# Side-chain replacements in a nanobody against acyl-CoA thioesterase-1

The target is acyl-CoA thioesterase-1 from Rhodobacterales.

Target sequence: MGKALAVGLFMGGPVWAEEVVVAALGDSLTHGYGLAPEKGFVPALERWLTAQGADVRLINAGVSGDTTQGGLARVGWTLTPEVDAMIVALGGNDVLRAIDPAVSRGNLAGIIEAARAQGVEILLVGMRAPLNYGAAYKEAFDGMYGALSEEYGVALAPDFFEGLRDVPTEEMGSVMQGDGLHPNAAGVERIVEALGPYVLQFVEGVD

Starting nanobody, numbered sequentially along the chain: QVQLQESGGGLVQPGGSLRLSCAASGTGFLTYYTGWYRQAPGKERELVASINMFDKLKYAESVEGRFTISRDNVKNTLYLQMNSLKPEDTAMYYCRDYVTDSWGQGTQVTVSS

All structures and outcomes here are computed predictions, and none has been measured.

## CDR2 and the flanking loops

Q: Is T31R+F54I predicted to bind more tightly or more loosely than the starting nanobody, our first reference?

A: More loosely. In the reference, T31 in CDR1 rests on target G180, and F54 in CDR2 lies against target F161, L164 and R165. Arginine adds bulk and charge, while isoleucine gives up the flat ring. The mutant has no reliable docking, so any structural explanation is a guess.

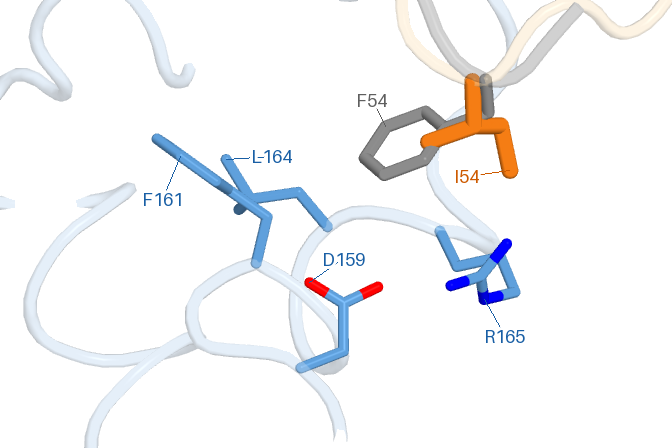
F54I overlaid on the reference pose near target F161, L164 and R165, with the old side chain gray, the new one orange and target residues blue. Throughout, dashed lines are the polar contacts of just the one model drawn; the discussion ignores those that don't recur across predictions.

Q: Is F54T+Y98R a predicted gain, loss or neutral change for binding?

A: A loss. Threonine offers target F161 and L164 much less nonpolar surface. In CDR3, arginine displaces a ring that lies on target T169 and E170. It could in principle pair with E170, but no dependable pose emerges to support that.

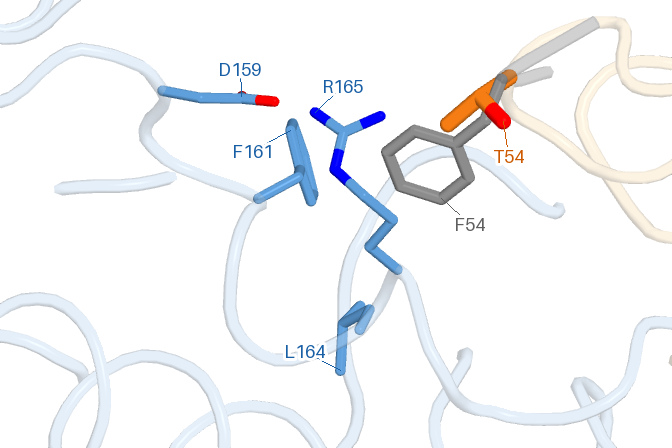
F54T overlaid on the reference pose, beside target F161, L164 and R165.

Q: Is N52F+D55W likely to strengthen binding?

A: No, it is predicted to weaken it. Both positions are in CDR2, where N52 hydrogen-bonds to target T169, and D55 touches target L131 and forms a salt bridge with K138. These bulky aromatics are poor stand-ins for either polar partner, and the mutant's placement is uncertain.

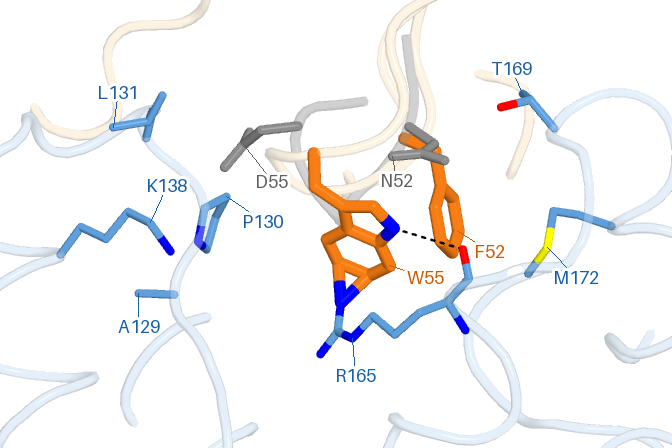
N52F+D55W with target L131, K138 and T169.

## Around the target's methionines

Q: Is Y33F+V99Y expected to be favourable or unfavourable for binding?

A: Unfavourable. Y33 in CDR1 covers target T169, M172 and M176, while V99 in CDR3 nestles against target M172, M176, G178 and G180. Phenylalanine only removes a hydroxyl, whereas tyrosine may overfill the valine's space. Without a trustworthy pose, crowding remains a conjecture.

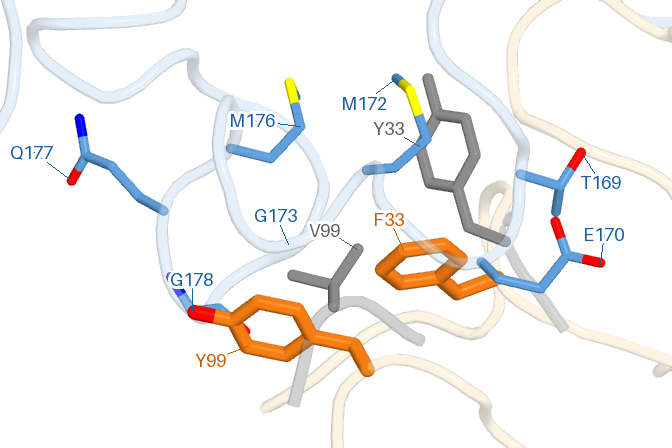
Y33F+V99Y among target T169, M172, M176 and G178.

Q: Where does the predicted binding of Y33L+S50F+N52F land relative to the reference?

A: Below it. Leucine shortens the side chain facing the target's methionines, and F52 cannot make the hydrogen bond to target T169. S50 in CDR2 has no persistent contact to lose, though a ring there could crowd its neighbours. The mutant finds no convincing position.

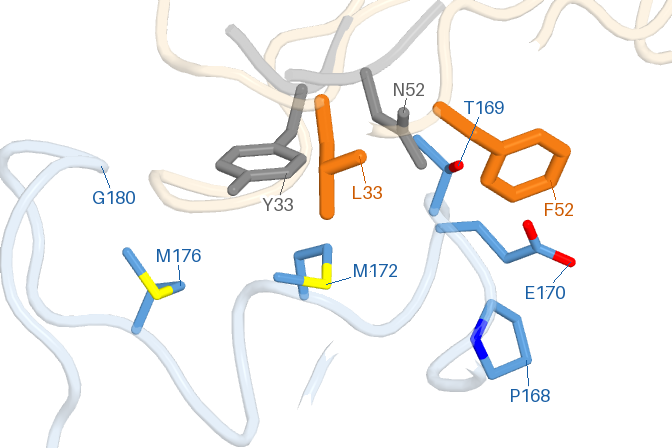
Y33L and N52F overlaid on the reference pose, near target T169, M172 and M176.

## The patch at target F161, L164 and R165

Q: Is F29V+N52L+F54R modelled as a tighter or a looser binder than the reference?

A: Looser. F29 in CDR1 only grazes target D179, so the CDR2 replacements look more consequential. Leucine removes the amide that bonds to target T169, and R54 would bring positive charge toward target R165. The docking is too uncertain to confirm either effect.

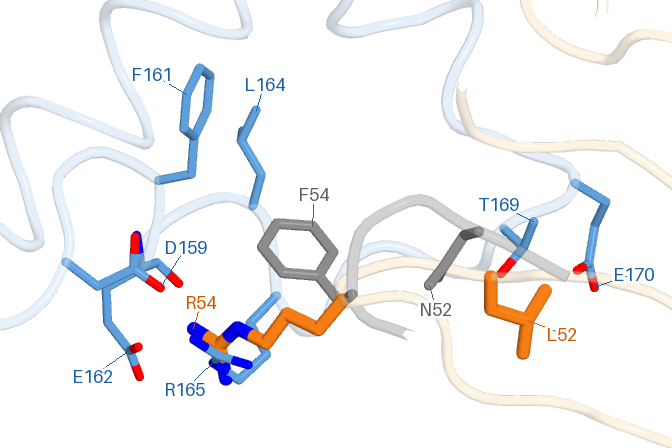
N52L and F54R overlaid on the reference pose, with target F161, R165 and T169.

Q: Does F54W+V99N count as a gain, a loss or neutral for predicted binding?

A: A loss. Tryptophan keeps position 54 aromatic but needs more room, and asparagine puts a polar amide where valine meets target M172 and M176. Either could be costly, and no well-defined complex is available to tell them apart.

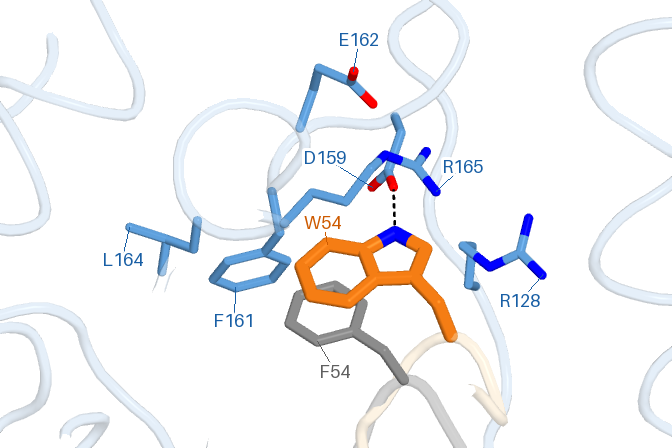
F54W beside target F161, L164 and R165.

Q: Is S50V+F54M likely to strengthen binding?

A: No, the prediction is weaker binding. Both new residues are hydrophobic, but flexible methionine may cover target F161, L164 and R165 less well than a rigid ring. Valine also adds bulk where S50 has no lasting contact. The pose is unresolved.

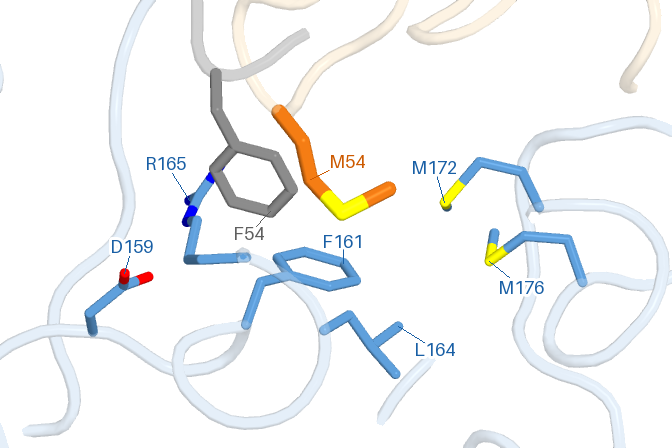
F54M with target F161, L164 and R165.

Q: Is T31Y+N52T+F54Y predicted to be favourable or unfavourable for binding?

A: Unfavourable. Y31 is far larger than the threonine on target G180, T52 has less reach toward target T169, and Y54 adds a hydroxyl at a largely nonpolar patch. With no credible docking, the cost cannot be assigned to any one of them.

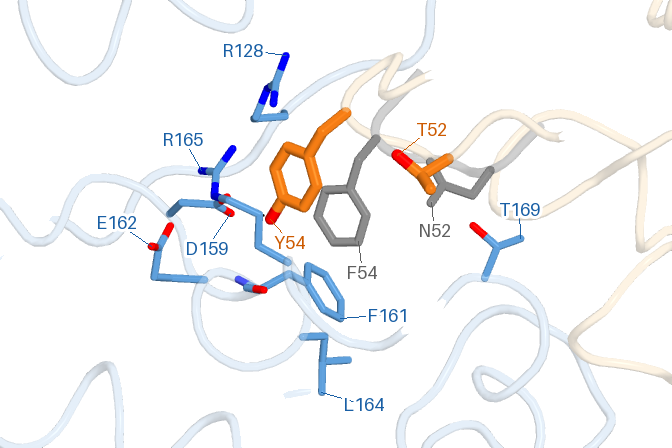
N52T and F54Y near target F161, L164, R165 and T169.

## Facing target T169 and G180

Q: Where does Y33W+N52V land against the reference in predicted binding?

A: Above it, and it becomes the new reference. W33 keeps contact with target M172, lets go of T169 and M176, and now touches G180 and hydrogen-bonds to its backbone. V52 gives up the hydrogen bond to target T169 and only brushes that residue.

Nearby, binder M53 reaches target L181 and the F54 backbone bonds to target R165, although binder D55 comes close to the like-charged target D142. The new contacts plausibly outweigh the losses, but neither replacement is tested alone.

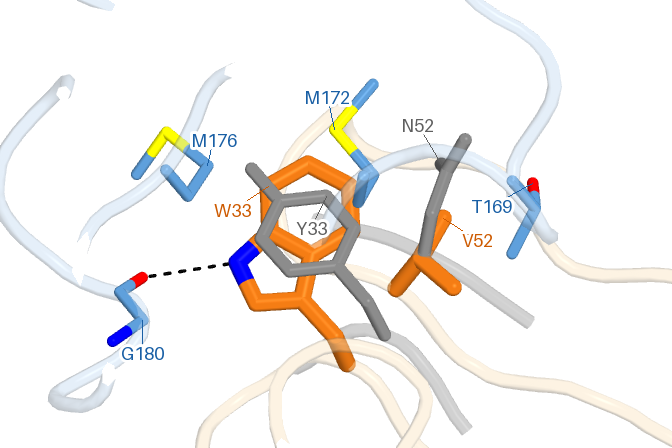
Y33W+N52V with target T169, M172, M176 and G180.

Q: Is F29R+W33N+Y98F predicted to bind more tightly or more loosely than this reference?

A: More tightly, so all three replacements carry forward. N33 retains the contact with target M172 and the bond to the G180 backbone, suggesting that a large ring is dispensable here. F98 lies on target T169 and E170 as tyrosine does, while R29 drops the contact F29 has with target D179.

CDR2 also resettles. V52 meets target M172, M53 trades target L181 for F161 and L164, and F54 loses target L164 and its backbone bond to R165. No single contact clearly explains the gain.

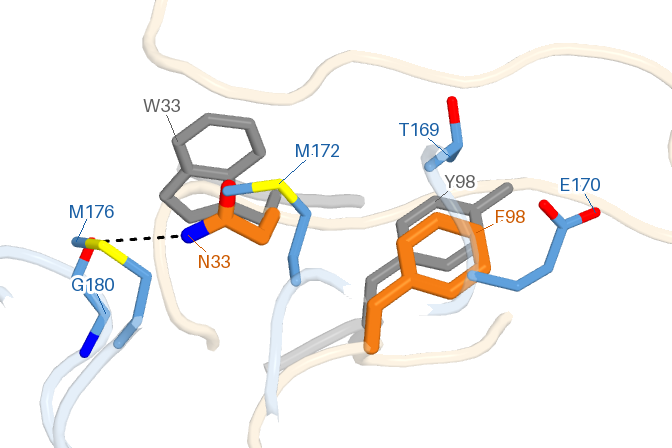
W33N and Y98F beside target T169, E170, M172 and G180.

Q: Is G28S+V52N a predicted gain, loss or neutral change for binding?

A: A large gain, making this mutant the reference. N52 exchanges valine's contact with target M172 for packing and a hydrogen bond at T169. F54 settles onto target L164 and R165, and M53 swaps target L164 for M176. In return, N33 loses its bond to target G180 and T31 leaves target D179.

The restored amide is the likeliest cause, since position 28 in CDR1 has no stable contact before or after. Serine could still help by restraining the loop.

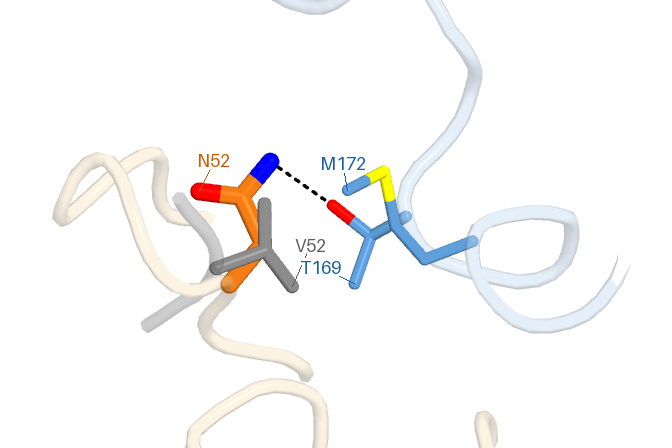
V52N with target T169 and M172.

## The CDR3 contacts

Q: Is F98A+V99L likely to strengthen binding?

A: No, it is predicted to weaken it greatly. Alanine removes the ring covering target T169 and E170, and leucine lengthens the side chain fitted against target M172, M176 and G178. The mutant cannot be placed with confidence.

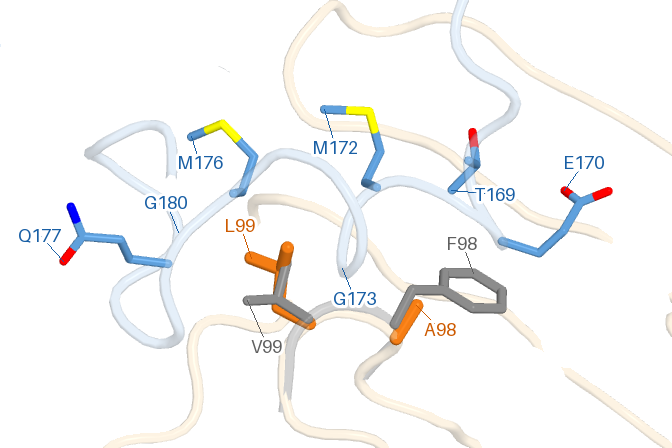
F98A+V99L among target T169, E170, M172 and M176.

Q: Is S50A+F98G+V99L expected to be favourable or unfavourable for binding?

A: Strongly unfavourable. G98 loses hold of target T169 and E170, and L99 leaves the methionines and G178 for target D179. A50 only skims target T169, which S50 now packs against, and T31 comes off target G180. A new backbone hydrogen bond from binder K56 to target T169 apparently cannot make up for so much lost packing.

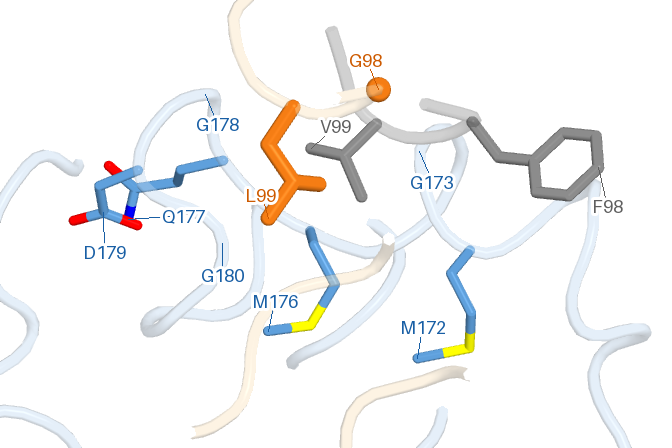
F98G and V99L near target M172, M176, G178 and D179.

## Along CDR2 and its neighbours

Q: Where does the modelled binding of S50D+I51A+F54T land relative to the reference?

A: Far below it. D50 still touches target T169 but puts negative charge near target E170. T54 keeps target L164 and R165, even adding a backbone bond to R165, yet loses F161. Position 51 makes only glancing contacts as either residue.

Elsewhere, binder Y32 gains target P130, framework N73 loses its packing on target N132, and binder D55 pairs with target K138 while nearing D142. Charge repulsion and the missing ring are both plausible costs.

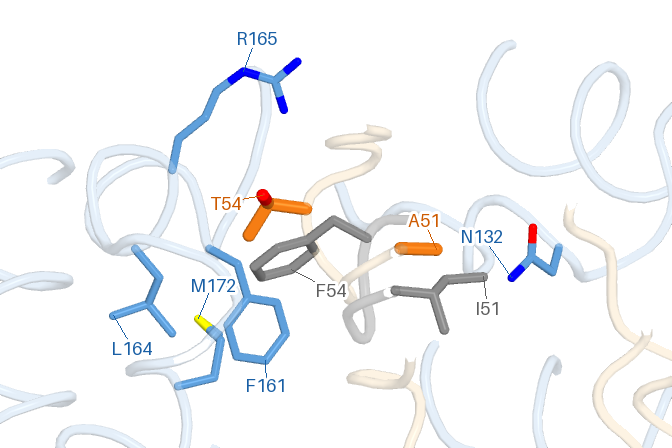
I51A and F54T with target N132, F161, L164 and R165.

Q: Is K56D+F98Y predicted to be a tighter or a looser binder than the reference?

A: Neither; predicted affinity is about the same, and the reference stays. Y98 covers target T169 and E170 just as phenylalanine does, and position 56 remains at the fringe, grazing target R165. Binder K58 loses its salt bridge to target E170 with no evident net cost.

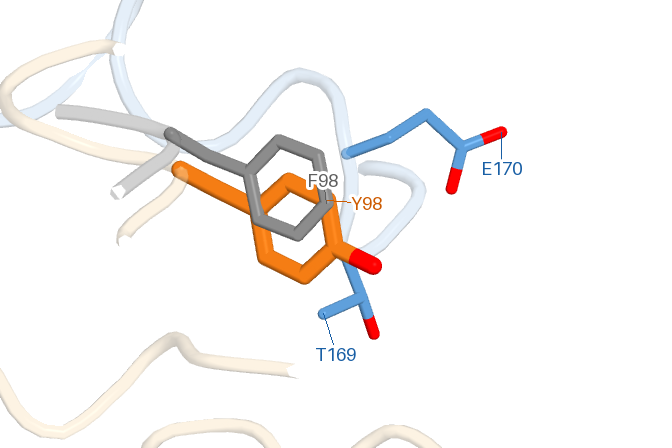
F98Y against target T169 and E170.

Q: Is N33Y+S50A+F54S a gain, a loss or neutral for predicted binding?

A: A large loss. Y33 returns a bulky ring to the site by target M172, A50 removes a hydroxyl beside target T169, and S54 leaves little to cover target F161, L164 and R165. That last change fits the other losses at position 54, though no secure pose backs the explanation.

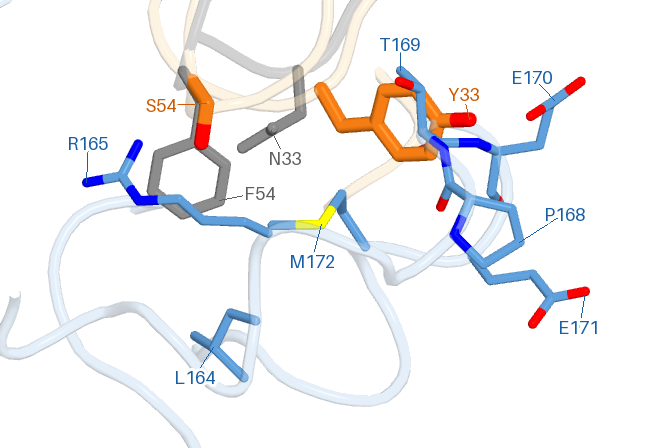
N33Y and F54S overlaid on the reference pose, near target L164, R165, T169 and M172.

## The whole interface

The best design differs from the start by G28S+F29R+Y33N+Y98F, with N52 restored. It has a confidently modelled interface and is predicted to bind far better than the starting nanobody.

Final sequence: QVQLQESGGGLVQPGGSLRLSCAASGTSRLTYNTGWYRQAPGKERELVASINMFDKLKYAESVEGRFTISRDNVKNTLYLQMNSLKPEDTAMYYCRDFVTDSWGQGTQVTVSS

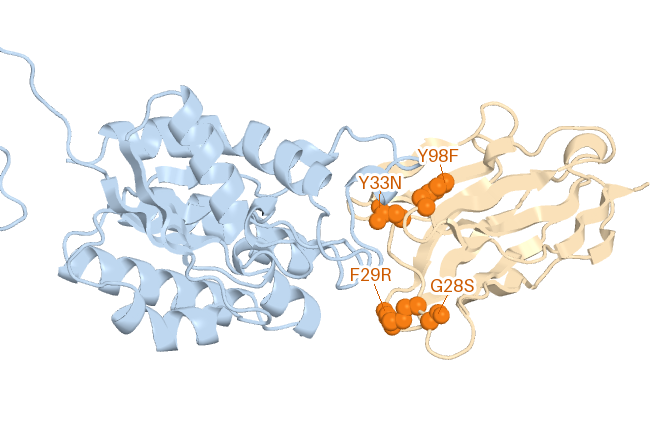
The final complex, with the target pale blue, the nanobody pale orange and side chains that differ from the start as orange spheres.

The predictions favor nonpolar packing at three places. Binder F54 covers target F161 and the helical L164 and R165. Phenylalanine or tyrosine at 98 covers target loop residues T169 and E170. Compact V99 fits against target M172, M176 and G178, with binder M53 spanning F161 and both methionines. Every mutant that replaces F54 or V99 fares worse, though always with other replacements present.

Around this core, the predictions favor small polar side chains: N52 hydrogen-bonding to target T169, S50 beside it, N33 on target M172 and T31 on target G180. At the edge, binder D55 bonds to the backbone of target L131 and N73 to target N132. The salt bridge from K58 to target E170 looks optional.

The changes to avoid, on these predictions, are removing the ring at 54 or 98, enlarging 99, putting a large side chain at 52, and placing an acid at 50 near target E170.